How does a small protein grip a surface that mixes oily side chains with charges and exposed backbone? This site on a universal stress protein, spread across helices, strands and loops, poses that problem to a nanobody: burying hydrocarbon is favorable, but polar groups that lose their water need new partners.

Target sequence: MYNTILVPIDISEDDLTHMVIPYVQAHTALNTAKVHFLTVIPSQPYYSSLGLAYSVEMPKMKEFQHAALSKLDEIVKQFKIPADKIQTHAVTGSPKDQILKLAEMVSADLIIIASHKPDISTYLLGSNAAAVVRHAKCPVLVVR

Starting nanobody: EVQLVESGGGLVQAGGSLRLSCVASGITFRLVFAAWYRQPPGNERDWVATIYADITMYADSVKGRFTVSRDNAKNTLYLQMNSLEPEDTATYYCWDGLRKIWGQGTLVTVSS

This is the structural model for those sequences.
């Protein structure tokens, strides 16, 4: 039985979200687990000019994070988990680093993550899922 | 190898419209996190618009005049530019945030 579950969500990939719903619901059926949903917003670009690196980060990053969080709040309704058992997070950065960071911060005892590789090879994981499996300090359920 | 190819630039009179396109060459992939930037002559590269999933954001200078959109079937990013002003004259670049690559740019010149 797991008490604190971390579920990374790619808000751009409905199919990946739908893949994890039954597995998350199976672990929350007794209404005893807290679920942390996390979406990670990719980093902004930079470029070089005259030997100097220039950040071109979007000036409206806070508004962008709020929009991503609102989208995540809509998505998590599909999981049909009581609102007092959910927390949503939207952060910027590397997905693998932010997943592992939040797992440690909330003392997650399970990570449920989709792997987007229904293609040719079944032993290949997506790069973020592989990194999470390699470095997580708790069980990881990889949904394929 | 994957490259981003912008097209649709050109010379247009003030008040006119252009639509820029950005497509990945080489292989089909999704432009899930993508942006338009522009570099006016003699200046640094400025942010114009970003799209991530169905979230769009715009620089204040173009809000209401420019629209970023994506056609997933064609794996193409668009920038619809209306009510163009001479200050919009720049080389416009497409950026893919997942692969962290830039296109080569397409020149837009807006004459008085």
């Amino acid at each position: 039985m797991y008490n604190t579950i971390l579920v990374p969500i790619d808000i751009s990939e409905d199919d990946l979200t739908h893949m994890v719903i039954p597995y998350v619901q199976a672990h929350t059926a007794l209404n005893t687990a807290k679920v942390h949903f996390l979406t990670v917003i990719p980093s902004q670009p930079y470029y070089s000019s005259l030997g100097l690196a220039y950040s071109v980060e979007m000036p409206k990053m806070k508004e962008f994070q709020h929009a991503a969080l609102s989208k995540l709040d809509e998505i998590v309704k599909q999981f049909k988990i009581p609102a007092d058992k959910i927390q949503t997070h939207a952060v910027t950065g590397s997905p693998k680093d932010q997943i592992l960071k939040l797992a440690e911060m909330v003392s997650a005892d399970l990570i449920i993550i989709a792997s987007h590789k229904p293609d040719i090879s079944t032993y290949l994981l997506g790069s973020n899922a592989a990194a999470v499996v390699r470095h997580a300090k708790c069980p990881v359920l990889v949904v394929r | 190898e994957v490259q981003l190819v912008e097209s649709g630039g050109g010379l247009v009179q003030a008040g006119g419209s252009l639509r820029l396109s950005c497509v990945a060459s080489g292989i089909t992939f999704r432009l899930v996190f993508a942006a338009w930037y522009r570099q006016p002559p003699g200046n640094e590269r400025d942010w114009v618009a970003t799209i991530y999933a169905d979230i769009t954001m715009y620089a204040d200078s173009v809000k209401g005049r420019f629209t970023v959109s994506r056609d997933n079937a064609k794996n193409t990013l668009y920038l619809q530019m209306n009510s163009l002003e001479p200050e919009d004259t720049a080389t416009y670049y497409c950026w893919d945030g997942l692969r962290k690559i830039w296109g080569q740019g397409t020149l837009v010149t807006v004459s008085s």

All structures and binding outcomes here are computational estimates, and none has been measured. Numbering runs sequentially along each chain, without an antibody scheme. Every substitution is in the nanobody, and each candidate is made from and compared with the parent, the best design so far.

Problem: What happens when Tyr58, in CDR2, is changed to Leu?

Solution: Predicted affinity holds steady, and the parent is kept. Tyr58 hydrogen-bonds through its backbone to target Lys60, whereas Leu only grazes that residue. Neither the ring nor this bond appears essential.

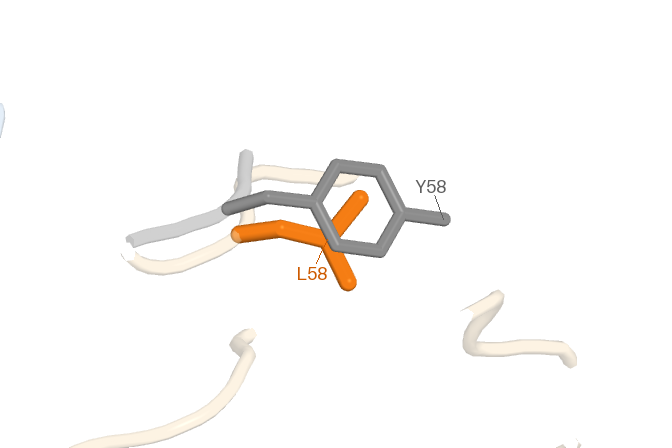
Tyr58 to Leu, with the old side chain gray and the new one orange; target residues, blue in close-ups, are too distant to be drawn here. Here and below, any dashes link polar atoms that lie close in one sampled model; a bond that most other predictions lack is treated as absent in the text.

Problem: How does Trp95 to Phe, in CDR3, affect the design?

Solution: Predicted affinity rises, and Phe95 is carried forward. Trp lies against target Gln44 and Pro45, while the smaller ring settles against target Val56 and Met58. Binder Phe33 also gains contact with target Met58 and Met61, and a like-charge encounter between binder Lys63 and target Lys60 disappears. Phe plausibly allows a closer fit among these hydrophobic side chains.

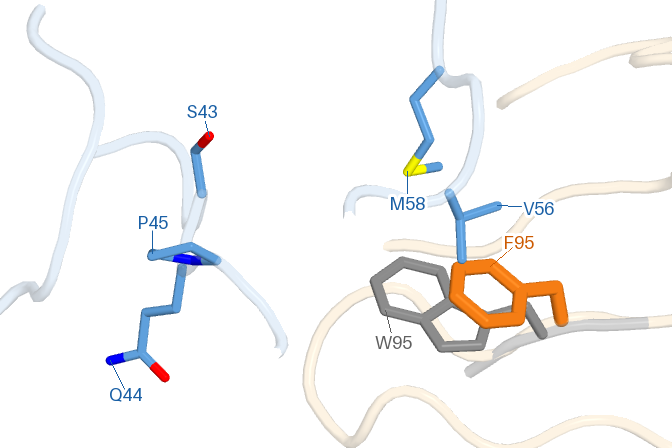
Trp95 to Phe, with target Gln44, Pro45, Val56 and Met58.

Problem: A candidate combines Thr28 to Gly with Phe33 to Tyr, both in CDR1. How does it fare?

Solution: Its predicted affinity falls, so the parent stays. Gly28 gives up a faint touch on target Ile120. Tyr33 keeps target Pro42 and Met58 but loses Met61, and the nanobody shifts, bringing its Lys63 back near target Lys60. A hydroxyl may be unwelcome in this oily patch, or glycine may loosen the loop; the effects cannot be separated.

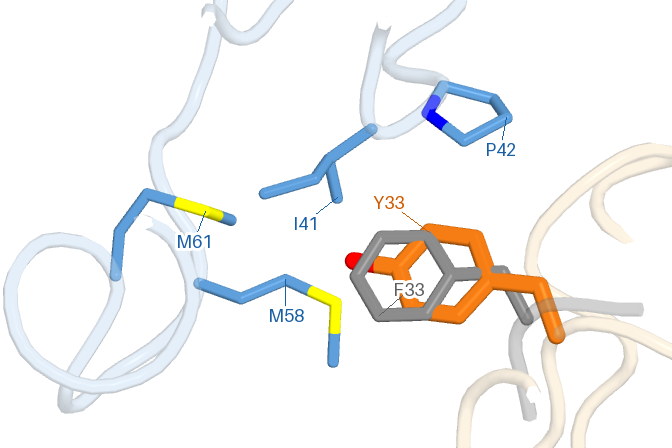
Phe33 to Tyr, with target Ile41, Pro42, Met58 and Met61.

Problem: What follows from Phe29 to Arg in CDR1 together with Lys100 to Gly in CDR3?

Solution: The pair raises predicted affinity, and both substitutions enter the parent. Where Phe29 has no stable partner, Arg reaches target Ile120 and Ser121. Gly100 replaces a glancing contact with target Gln44 by a backbone hydrogen bond to target Tyr54, and binder Phe95 gains target Tyr46. Glycine's conformational freedom may help CDR3 settle, though neither substitution can be credited alone.

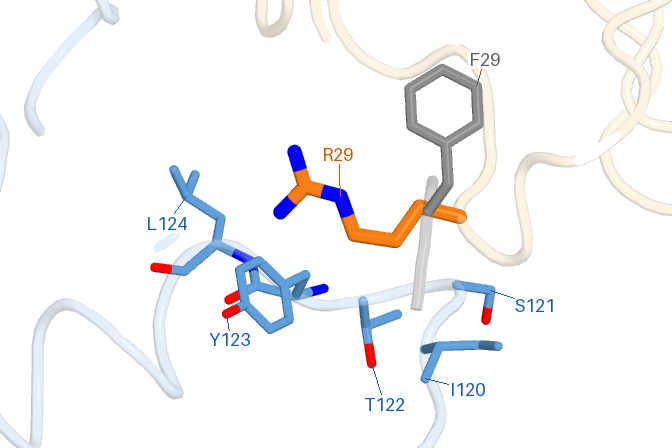
Phe29 to Arg, beside the target stretch from Ile120 to Leu124.

Problem: How does Arg29 to Tyr, combined with Phe95 to Trp, compare with the parent?

Solution: Predicted affinity falls, and neither is kept. Tyr29 fails to hold target Ile120 and Ser121, while Trp95 retains target Val56 but loses Tyr46. The result agrees with the earlier preference for Phe95, although the CDR1 substitution may contribute.

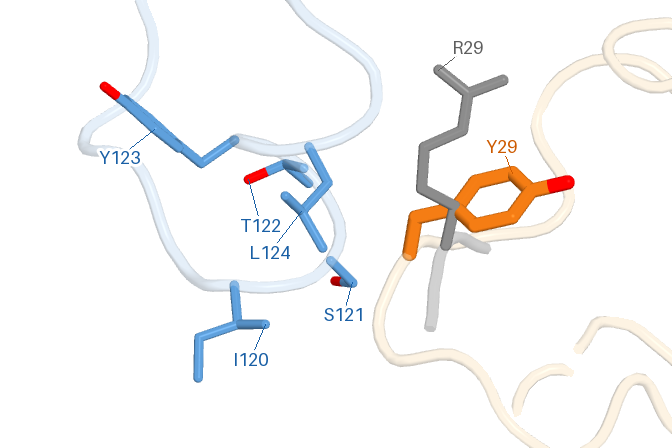
Arg29 to Tyr, with target Ile120, Ser121 and their neighbors through Leu124.

Problem: What does Phe95 to Met do on its own?

Solution: It lowers predicted affinity, so Phe remains. Met finds target Met58 but abandons target Tyr46 and Val56. Since a flexible chain and the bulkier Trp both trail Phe, this position seems to reward the shape of a compact, flat ring as well as hydrophobicity.

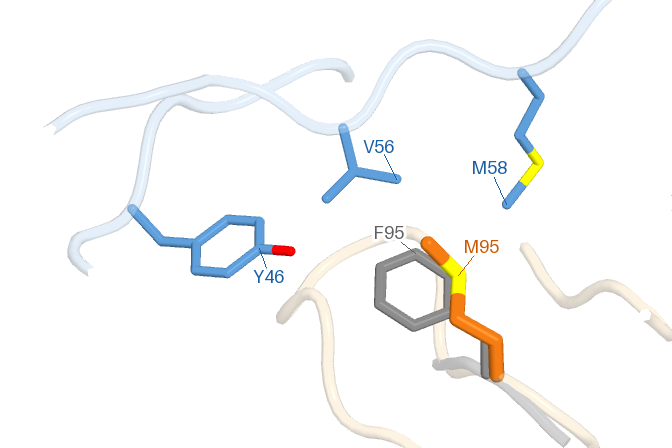
Phe95 to Met, with target Tyr46, Val56 and Met58.

Problem: Where does Gly100 to Trp, in CDR3, take the design?

Solution: Predicted affinity falls, and Gly100 stays. Trp spreads over target Gln44 to Tyr46 and Tyr54 to Val56, and hydrogen-bonds to the Gln44 backbone. However, the backbone bond to target Tyr54 disappears, binder Phe95 loses target Tyr46, and binder Arg29 loses target Ser121. The broader contact apparently fails to repay what the bulky ring disturbs.

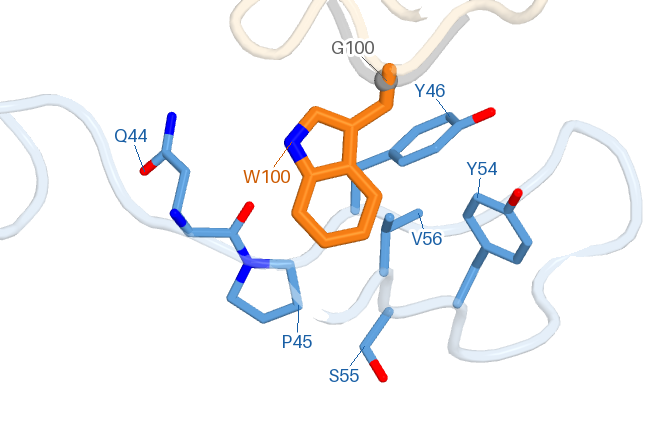
Gly100 to Trp, with target Gln44, Pro45, Tyr46, Tyr54, Ser55 and Val56.

Problem: Suppose Arg30 to Asn, in CDR1, accompanies Phe95 to Trp. What results?

Solution: Predicted affinity falls steeply, and the parent stands. Short, neutral Asn cannot replace the salt bridge from Arg30 to target Glu13. Trp95 again misses target Tyr46, and binder Met57 leaves target Lys60. The drop exceeds that of the earlier candidate restoring Trp95, which suggests that the salt bridge matters, without isolating it.

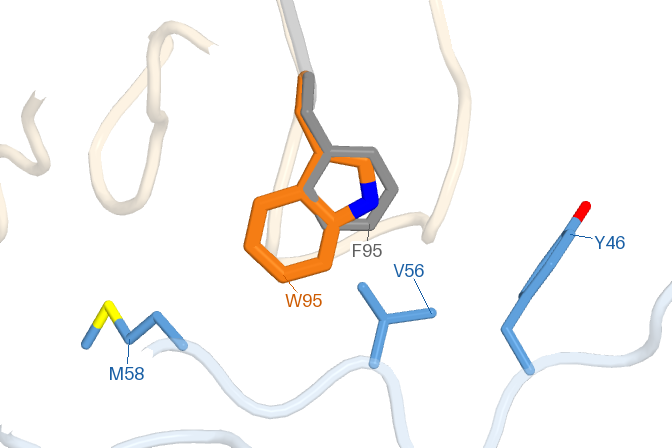
Phe95 to Trp, with target Tyr46, Val56 and Met58.

Problem: What is the effect of Arg29 to Lys in CDR1 plus Tyr52 to Glu in CDR2?

Solution: A large fall in predicted affinity rules this candidate out. Tyr52 nestles among target Ile11, Ile41, Pro42 and Phe64 and hydrogen-bonds to the backbone of target Val40. Glu keeps only Phe64, Lys29 keeps only target Ser121, and the nanobody shifts. New hydrogen bonds to target Ser12 and Lys71 do not compensate. Putting a carboxylate in the ring's hydrophobic surroundings is the likeliest cost, though Lys29 may share it.

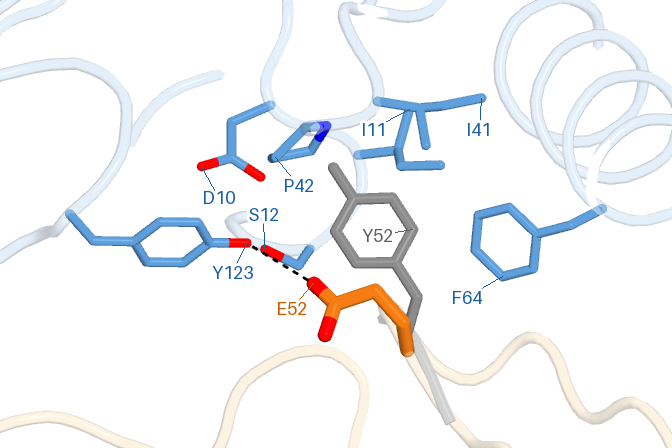
Tyr52 to Glu, with target residues including Ile11, Ile41, Pro42 and Phe64.

Problem: How does a candidate with Ile55 to Val in CDR2 and Leu98 to Arg in CDR3 perform?

Solution: Predicted affinity falls, and both are dropped. The shorter Val still meets target Phe64 and Ala67 but no longer reaches Ala68. Arg98 trades leucine's fit against target Pro42 for fleeting contacts nearby, and binder Tyr52 loses its bond to target Val40. Either loss of nonpolar packing could be responsible.

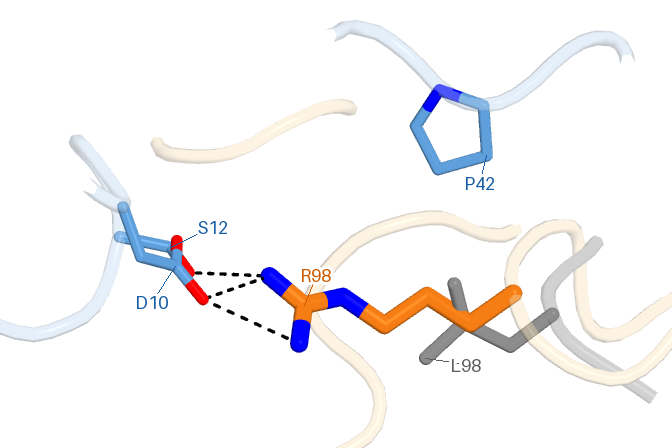
Leu98 to Arg, with target Asp10, Ser12 and Pro42.

Problem: What comes of Arg99 to Asn, in CDR3?

Solution: Predicted affinity is essentially unchanged, and Arg99 is retained. Arg merely brushes target Tyr46, and Asn does the same to target Tyr47, so this side chain seems peripheral. Binder Arg29 also lets go of target Ser121 at no evident cost.

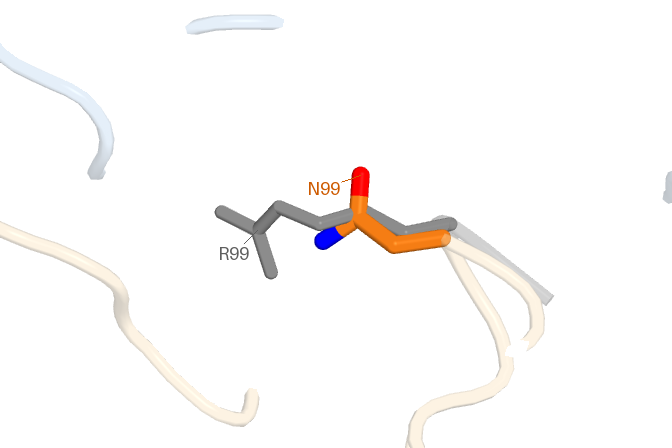
Arg99 to Asn, with no target residue near enough to be drawn.

Problem: Val32 to Ile, in CDR1, is paired with Phe95 to Trp. What is the outcome?

Solution: The parent is kept, because predicted affinity falls. Both Val and Ile only skim target Ser12. Trp95 touches target Val56 and Met58 but lacks Tyr46, while binder Arg29 and Met57 lose target Ser121 and Lys60, respectively. Given the earlier direct comparison with Phe, Trp95 is the more probable cause.

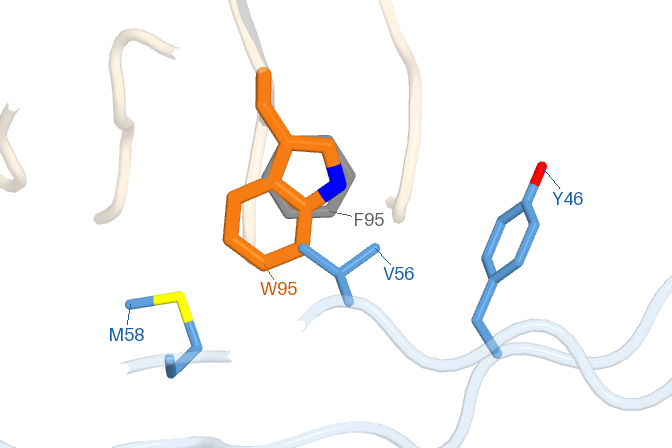
Phe95 to Trp, shown beside target Tyr46, Val56 and Met58.

Problem: How does the design respond to Gly97 to Gln, in CDR3?

Solution: Predicted affinity rises, and Gln97 joins the parent. It preserves glycine's backbone hydrogen bond to target Tyr46, while its side chain adds bonds to Tyr46 and to the backbone of target Val56. The amide probably helps by satisfying polar groups on the same residues that binder Phe95 rests against. The gain comes even though binder Arg29 loses target Ser121.

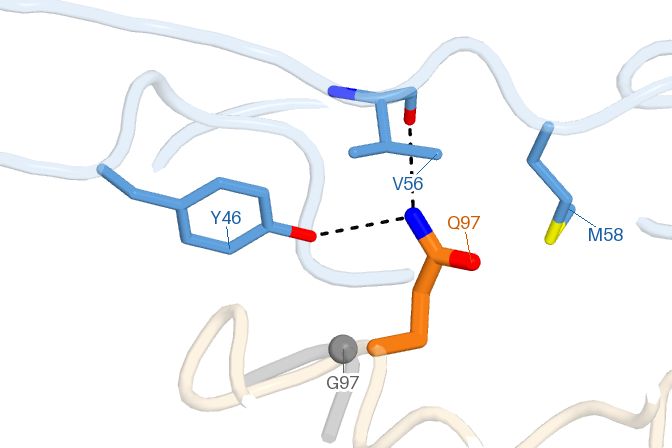
Gly97 to Gln, with target Tyr46, Val56 and Met58.

Problem: What does Arg29 to Leu, in CDR1, do by itself?

Solution: It leaves predicted affinity about level, so Arg stays. In this parent Arg29 has no lasting target contact, and Leu scarcely reaches target Ser121. That tolerance hints that the earlier paired gain owes more to Gly100, although the parent has since changed.

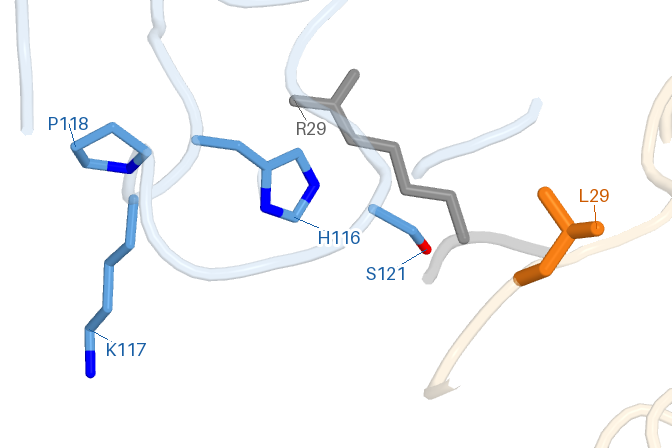
Arg29 to Leu, with target His116, Lys117, Pro118 and Ser121.

Problem: How does Tyr52 to Asn, in CDR2, compare with the parent?

Solution: Predicted affinity falls sharply, and Tyr52 is retained. Asn makes only marginal contact with target Ser12, Ile41 and Phe64, losing both the ring's packing and the bond to the target Val40 backbone. Because Asn is neutral and is the only substitution, the missing tyrosine could also explain much of the Glu52 result, regardless of charge.

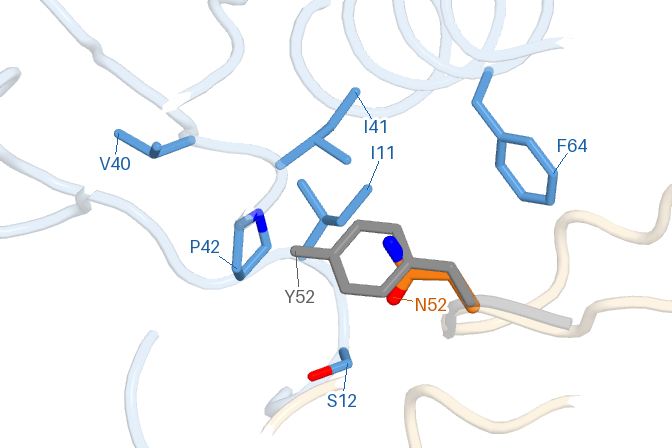
Tyr52 to Asn, with target Ile11, Ser12, Val40, Ile41, Pro42 and Phe64.

Problem: What happens with Arg29 to Thr in CDR1 and Ile55 to Gly in CDR2?

Solution: Predicted affinity falls far below that of the parent, which stays. The candidate cannot be placed reliably on the target, so its contacts offer no explanation. In the parent, Ile55 covers target Phe64, Ala67 and Ala68 while Arg29 has no steady partner, making removal of the Ile side chain the stronger suspect.

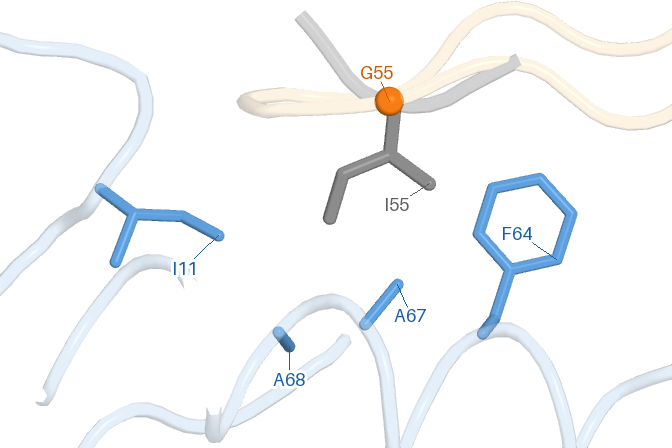
Ile55 to Gly, laid onto the parent's pose, with target Ile11, Phe64, Ala67 and Ala68.

The best design overall carries Phe29 to Arg, Trp95 to Phe, Gly97 to Gln and Lys100 to Gly. Its predicted affinity is far above that of the starting nanobody, and its interface is modelled with confidence.

Final sequence: EVQLVESGGGLVQAGGSLRLSCVASGITRRLVFAAWYRQPPGNERDWVATIYADITMYADSVKGRFTVSRDNAKNTLYLQMNSLEPEDTATYYCFDQLRGIWGQGTLVTVSS

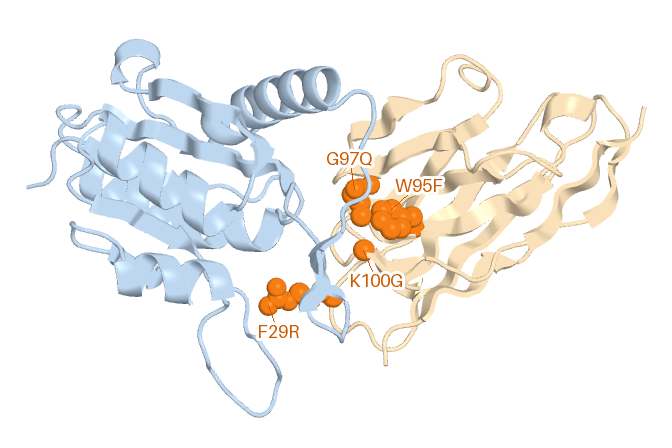
The whole final complex, with the target pale blue, the binder pale orange and the side chains that differ from the start as orange spheres.

The predictions favor a binder with a hydrophobic center and well-placed polar partners around it. The clearest requirement is Tyr52, whose ring sits among target Ile11, Ile41, Pro42 and Phe64 while its hydroxyl reaches the Val40 backbone. Nonpolar Phe33, Ile55 and Leu98 on the binder extend that patch, and its positive Arg30 pairs with target Glu13, though the evidence for these comes from paired substitutions. Binder Asp54 and Asp60 form modelled salt bridges to target Lys71 and Lys60, but their importance is untested.

In CDR3, the predictions favor a compact aromatic ring at 95, a hydrogen-bonding amide at 97 and glycine at 100, together engaging target Tyr46, Tyr54 and Val56. Binder positions 29, 58 and 99 each tolerate the substitution tried there alone. The predictions disfavor small polar or acidic residues at 52, Trp or Met at 95, and Trp at 100. Less certainly, they argue against removing the charge at 30, adding a hydroxyl at 33, shortening 55 or placing a charge at 98.